# Mutations in a Minibinder Against a Phage Head-Tail Adaptor

The target was a phage head-tail adaptor from Butyricicoccus.

Target sequence: MRFVDLTLVSKPNTEGKLDADGYPIPDETSTEVYAEMGEVKRLEFYEALRAGTRLSCVFRVRVPDYAGQTIVELDNKRYKVERAYSKDGEWMELNCSELPTAKGGVTDAKS

Starting binder sequence: SMVRREDIIRLADWFQRLVRRAAEQGIDLKEQEDYTFQKLVELYMAYQRGDQREARRLYRIVRRLLERMEGVLN

A model of the two together, with the target as the first chain:
């Protein structure tokens, strides 16, 4: 069991809009939260490896810290939140899949 | 040089054989098994994202860990 500082990323629908001072509104905003990183189960790993499919990651954040973000970041790697739910009302479980990390601008590149 | 999915499958199969051997011999390698498994997961994730530098680094780490586990069981 491992606890990390997880970055929750919001992409507001503000393209082209300006703030009250006339500056562009950022495409993304982020906040760091306390999170538990879940363990990958052995059966899950072997099934994904044999099929060549993507392996899921689980993060748990405190319910008050989560505002419905669909992208999270840890160690310069981005993950898409595929499912978010809470069994106990205290921790929100985020089932995520890893996205390519694109500091070179390849994440939305044309094919 | 390049890490392929088949290379990772071979390491994972080797790991499974060593876990079975440890259980059959009654030797508790839980700490080594857990750490090696975590490195196998990291390796596959690096491979999946196309990070071949990290995948090659992790491949060598996993291979070394498997060699050490096997040496304990021989």
């Amino acid at each position: 069991m491992r606890f990390v500082d997880l970055t929750l990323v919001s992409k507001p629908n503000t393209e082209g809009k300006l703030d009250a001072d006339g500056y562009p509104i950022p495409d993304e905003t982020s906040t760091e939260v306390y999170a538990e990183m879940g363990e990958v189960k052995r059966l899950e790993f072997y099934e994904a490896l044999r099929a060549g499919t993507r392996l899921s990651c689980v993060f748990r954040v405190r319910v008050p810290d989560y505002a419905g973000q669909t992208i999270v970041e840890l160690d310069n790697k981005r993950y898409k939140v595929e499912r978010a739910y809470s069994k106990d009302g205290e921790w929100m479980e985020l089932n995520c899949s890893e996205l390519p990390t694109a500091k070179g601008g390849v994440t939305d590149a044309k094919s | 040089s390049m890490v392929r999915r088949e290379d990772i499958i071979r390491l994972a199969d080797w790991f499974q054989r060593l876990v079975r051997r440890a259980a059959e011999q009654g030797i508790d390698l839980k700490e080594q098994e857990d750490y090696t498994f975590q490195k196998l997961v990291e390796l596959y994730m690096a491979y999946q994202r196309g990070d071949q530098r990290e995948a090659r680094r992790l491949y060598r780490i996993v291979r070394r860990l498997l060699e050490r586990m096997e040496g304990v069981l021989n």

All structures and outcomes were predicted by a model, not measured, and real binding may differ.

## 1. F37→Q + V41→Y + Y44→I + Q48→Y

On binder helix 2, F37, V41 and Y44 lay against target F45 and its neighbours, Y44 also hydrogen-bonded to the target backbone, and Q48 touched target R54. With all four mutated, the modelled interaction became far weaker than that of the starting design. The mutant could not be placed reliably, and no single mutation could be blamed.

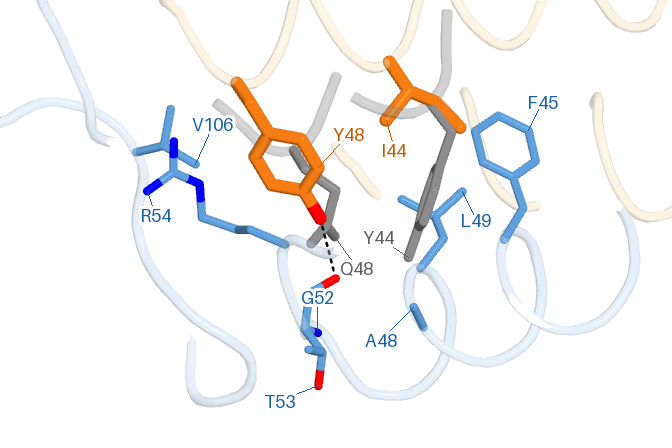
Y44→I + Q48→Y near target F45, L49, T53 and R54, with old side chains in gray, new ones in orange and target residues in blue. These views use one predicted model apiece and draw its polar contacts as dashes; a bond that most other predictions lack is treated as absent in the text.

## 2. E33→L

Binder E33, on helix 2, formed a salt bridge with target R42. Leucine left the modelled interaction about the same. It hardly reached R42, but binder D34 also paired with that arginine, which probably made the lost bridge dispensable.

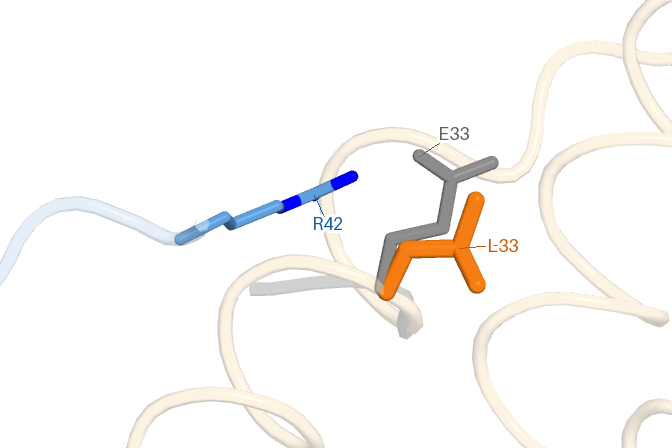
E33→L beside target R42.

## 3. L40→G

L40, on binder helix 2, rested against target F45. Removing its side chain made little difference to the modelled interaction. Glycine scarcely met F45, while binder Q16 gained a hydrogen bond to target R50. Binder F37, V41 and Y44 may have covered the aromatic ring well enough.

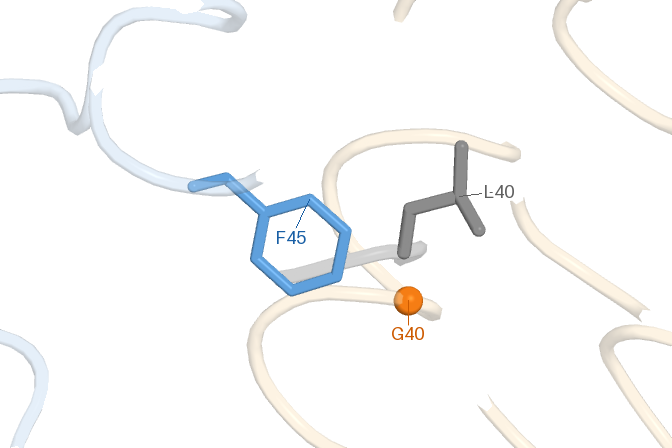
L40→G beside target F45.

## 4. E33→I

Binder E33, the partner of target R42, was next exchanged for a β-branched residue. The modelled interaction held steady. Isoleucine only grazed R42, and binder F15 and D34 lost their contacts with it too, suggesting that even the second salt bridge contributed little.

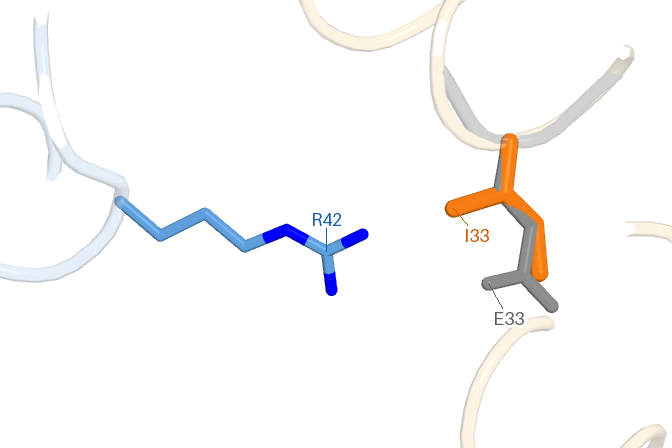
E33→I near target R42, with the old binder laid onto the new pose.

## 5. Q16→F

On helix 1, binder Q16 leaned on target Y46. Phenylalanine made the modelled interaction neither stronger nor weaker. The ring touched target R42 as well as Y46, and binder D13 gained a hydrogen bond to Y46. Why these additions brought no benefit was unclear.

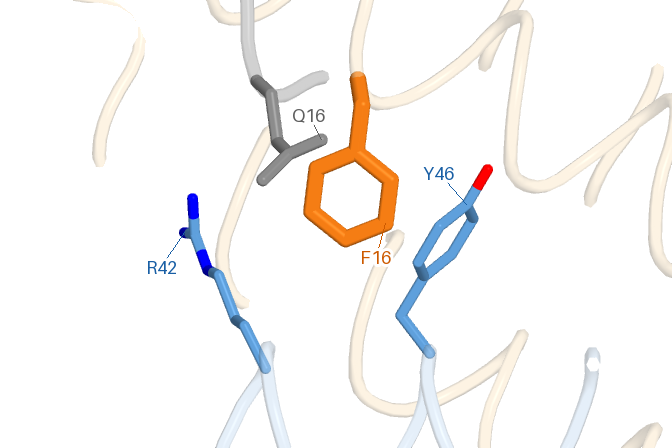
Q16→F with target R42 and Y46.

## 6. E33→A

This mutation cut binder E33, with its salt bridge to target R42, back to a methyl group. Again the modelled interaction was essentially unchanged, and the starting design remained the running best. Alanine made almost no contact with R42, while binder R49 settled against target E98. Three neutral replacements implied that position 33 did not need its charge.

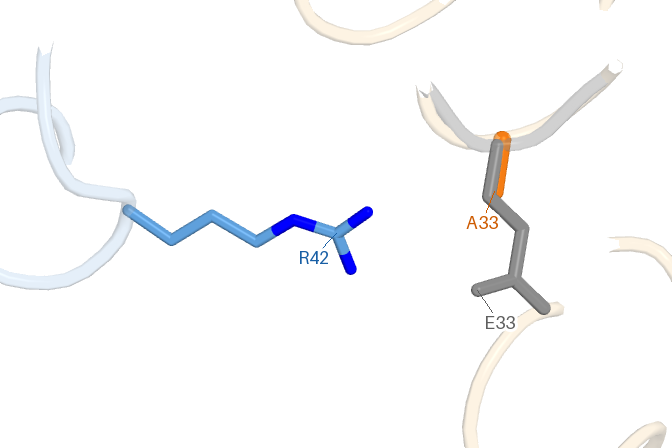
E33→A near target R42, with the old binder superposed on the new pose.

## 7. R5→E + A12→V + D13→N + Q48→M

On binder helix 1, R5 hydrogen-bonded to the backbone of target L49 and R50, A12 touched target Y46, and D13 paired with target R50. Binder Q48 met target R54. A far weaker modelled interaction resulted, with no dependable binding position. Altered charges near R50 or crowding at Y46 were plausible causes, but could not be separated.

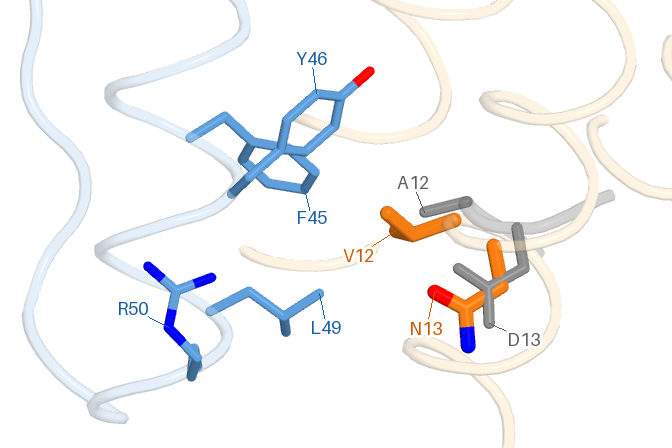
A12→V + D13→N among target F45, Y46, L49 and R50.

## 8. A12→R + F15→Y + L40→V + Y44→Q

Binder A12, F15 and L40 contacted target Y46, R42 and F45, respectively, while binder Y44 spanned target F45, A48, L49 and L55. The modelled interaction weakened greatly, and the binder's placement became uncertain. Like mutant 7, this one enlarged A12, hinting at limited room there, although neither isolated that mutation.

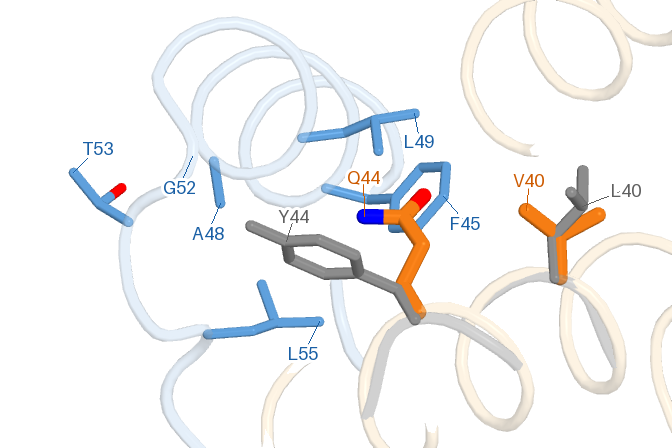
Y44→Q + L40→V near target F45, L49 and L55, with the mutant laid onto the earlier pose.

## 9. M45→R

M45, on binder helix 2, lay across target L55 and C57. Arginine made the modelled interaction stronger, and the mutant became the running best. It kept contact with C57, hydrogen-bonded to the backbone of target S56 and formed a salt bridge with target E98. Its long stem probably replaced some of methionine's packing, while its charged tip reached polar partners.

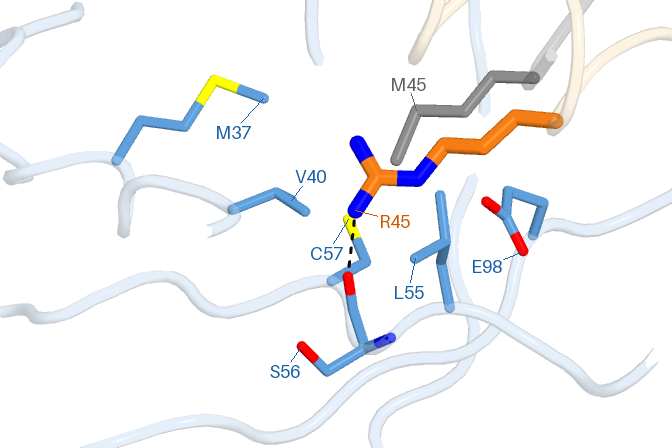
M45→R with target L55, S56, C57 and E98.

## 10. V19→E + Q48→Y + R49→H + E54→D

In the running best, binder V19 on helix 1 only brushed target R42, Q48 contacted target G52 and R54, and R49 sat near the similarly charged target K77. Binder E54, on helix 3, had no steady partner. The modelled interaction grew stronger, and all four mutations were carried forward.

Binder E19 and D54 formed salt bridges with target R42 and K77, respectively. Y48 lay on target T53 and R54, and H49 on target E98, while binder F15 left R42. Replacing repulsion with attraction at K77 plausibly helped, although this mutant could not apportion the credit.

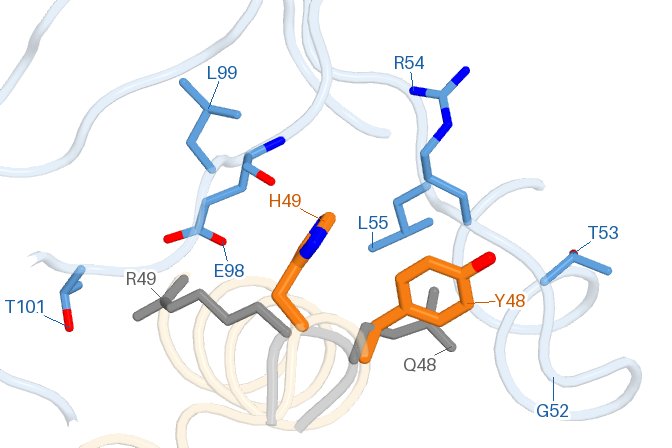
R49→H + Q48→Y near target T53, R54, E98 and T101.

## 11. V41→I

Binder V41, on helix 2, touched target V40 and F45. With one more carbon, the modelled interaction roughly matched that of the running best, so valine stayed. Isoleucine kept V40 but lost F45, and binder F15 regained target R42. These small shifts may have offset each other.

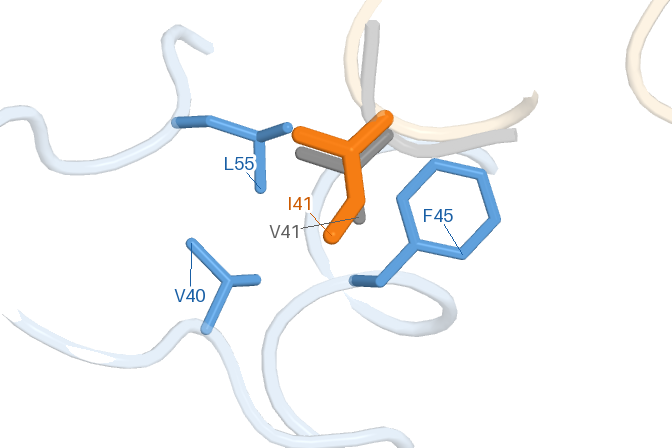
V41→I among target V40, F45 and L55.

## 12. R45→Q

Binder R45 now rested on target L55 and C57 and hydrogen-bonded to the backbone of target S56. Glutamine gave a weaker modelled interaction and was not kept. It barely reached L55, and the bridge from binder D54 to target K77 also disappeared. The shorter, neutral side chain apparently could not span the gap to this strand.

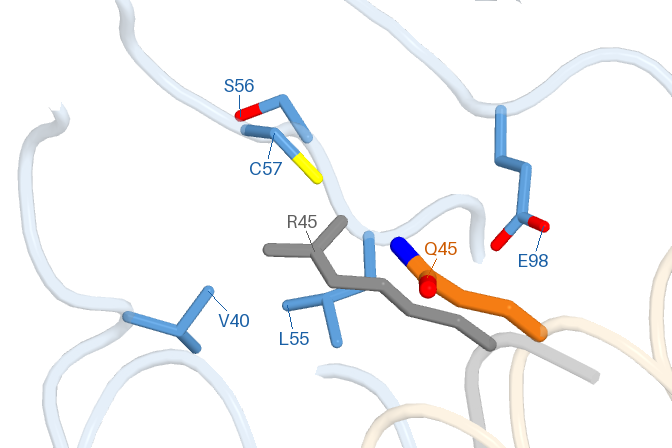
R45→Q with target L55, S56, C57 and E98.

## 13. Y44→T

On helix 2, binder Y44 contacted target F45, A48, L49, T53 and L55, and hydrogen-bonded to the backbone of A48 and T53. The modelled interaction became stronger with threonine, giving a new running best.

T44 touched only target L55, which binder R45 released. However, binder Y48 gained a hydrogen bond to the target T53 backbone and contact with target E98, and binder H49 reached target Y79. Removing the bulky ring may have let the end of the helix seat better. Losing tyrosine was therefore unlikely, by itself, to explain mutants 1 and 8.

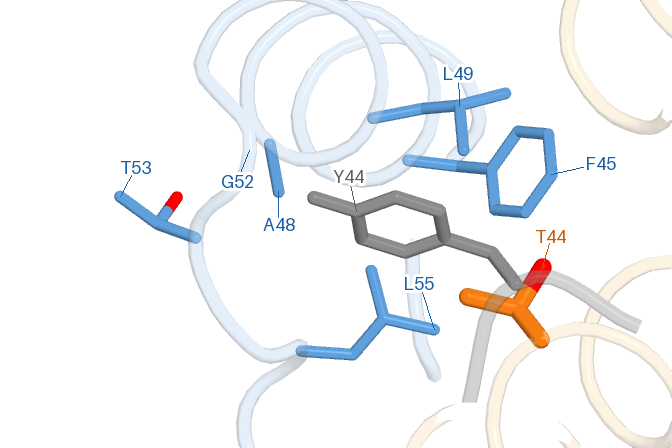
Y44→T among target F45, L49, T53 and L55.

## 14. D54→N

Binder D54, on helix 3, held a salt bridge with target K77. Its neutral amide counterpart weakened the modelled interaction sharply, so aspartate was retained. N54 hardly met K77, and although some contacts formed elsewhere, binder R45, Y48 and H49 lost their packing against target C57, E98 and Y79, respectively. Since size barely changed, the charge probably anchored this region.

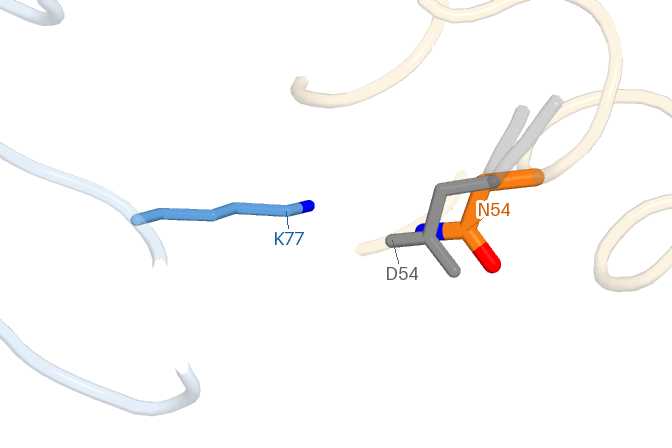
D54→N beside target K77.

## 15. R5→M + D13→N + F37→M + L40→F

Binder R5 hydrogen-bonded to the target L49 backbone, D13 paired with target R50, F37 covered target K41, R42 and F45, and L40 adjoined that same F45. Against the running best, the modelled interaction was much weaker.

M5 merely leaned on target L49, N13 offered R50 a hydrogen bond in place of the salt bridge, M37 lost K41, and F40 added contact with L49. Binder Y48 also lost its hydrogen bond to target T53. Mutant 7 had likewise removed R5 and D13, suggesting, without proof, that these polar anchors mattered.

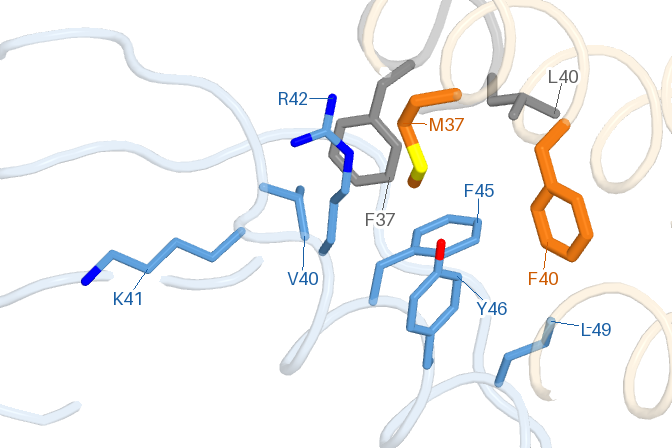
F37→M + L40→F near target K41, R42, F45 and L49.

## 16. E19→T

E19, on binder helix 1, formed a salt bridge with target R42. No appreciable change in the modelled interaction followed, and glutamate stayed. Threonine scarcely reached R42, but binder E33 and F15 engaged it, and the backbone of binder A12 hydrogen-bonded to target Y46. The acidic partners of R42 seemed interchangeable.

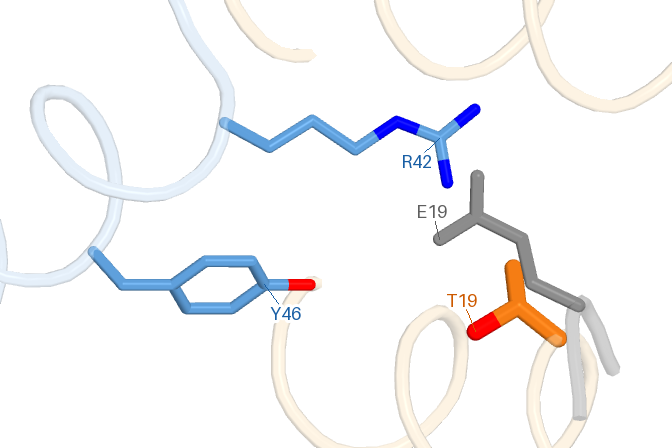
E19→T with target R42 and Y46.

## The final design and the target's preferences

Mutant 13 was the overall best, carrying V19→E + Y44→T + M45→R + Q48→Y + R49→H + E54→D. Its interface was confidently predicted, and its modelled interaction was far stronger than at the start.

Final binder sequence: SMVRREDIIRLADWFQRLERRAAEQGIDLKEQEDYTFQKLVELTRAYYHGDQRDARRLYRIVRRLLERMEGVLN

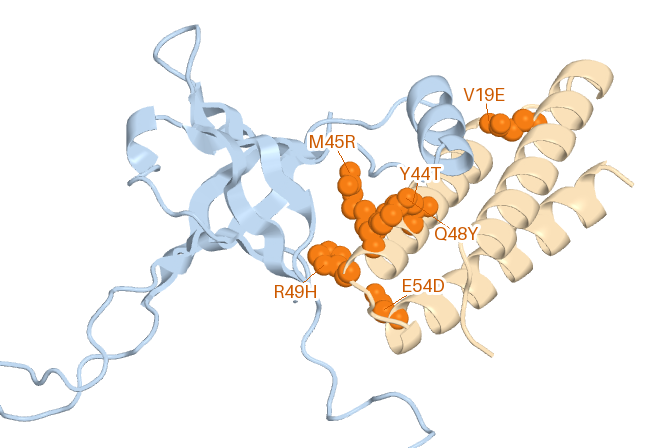
The final complex, with the target in pale blue, the binder in pale orange and side chains that differ from the start as orange spheres.

The predictions most clearly favored three binder features: an aspartate at 54 facing target K77, a long, positive arginine at 45 reaching target S56 and E98, and a compact threonine at 44 against target L55. Binder Y48 and H49 extended this surface with rings that could both pack and hydrogen-bond, but neither was tested alone.

Along the target's helix, the favored design kept hydrophobic I8 and I9 on target L49, F37 and V41 on target F45, and a small A12 on target Y46. Binder R5 held the target backbone and D13 paired with target R50. Binder positions 16, 19, 33, 40 and 41 tolerated the single mutations tried, and no individual salt bridge to target R42 appeared essential.

The predictions argued against neutralizing binder D54 or shortening R45 to glutamine. Less certainly, because only combined mutations tested these changes, they disfavored enlarging A12, replacing F37, or removing R5 and D13 together.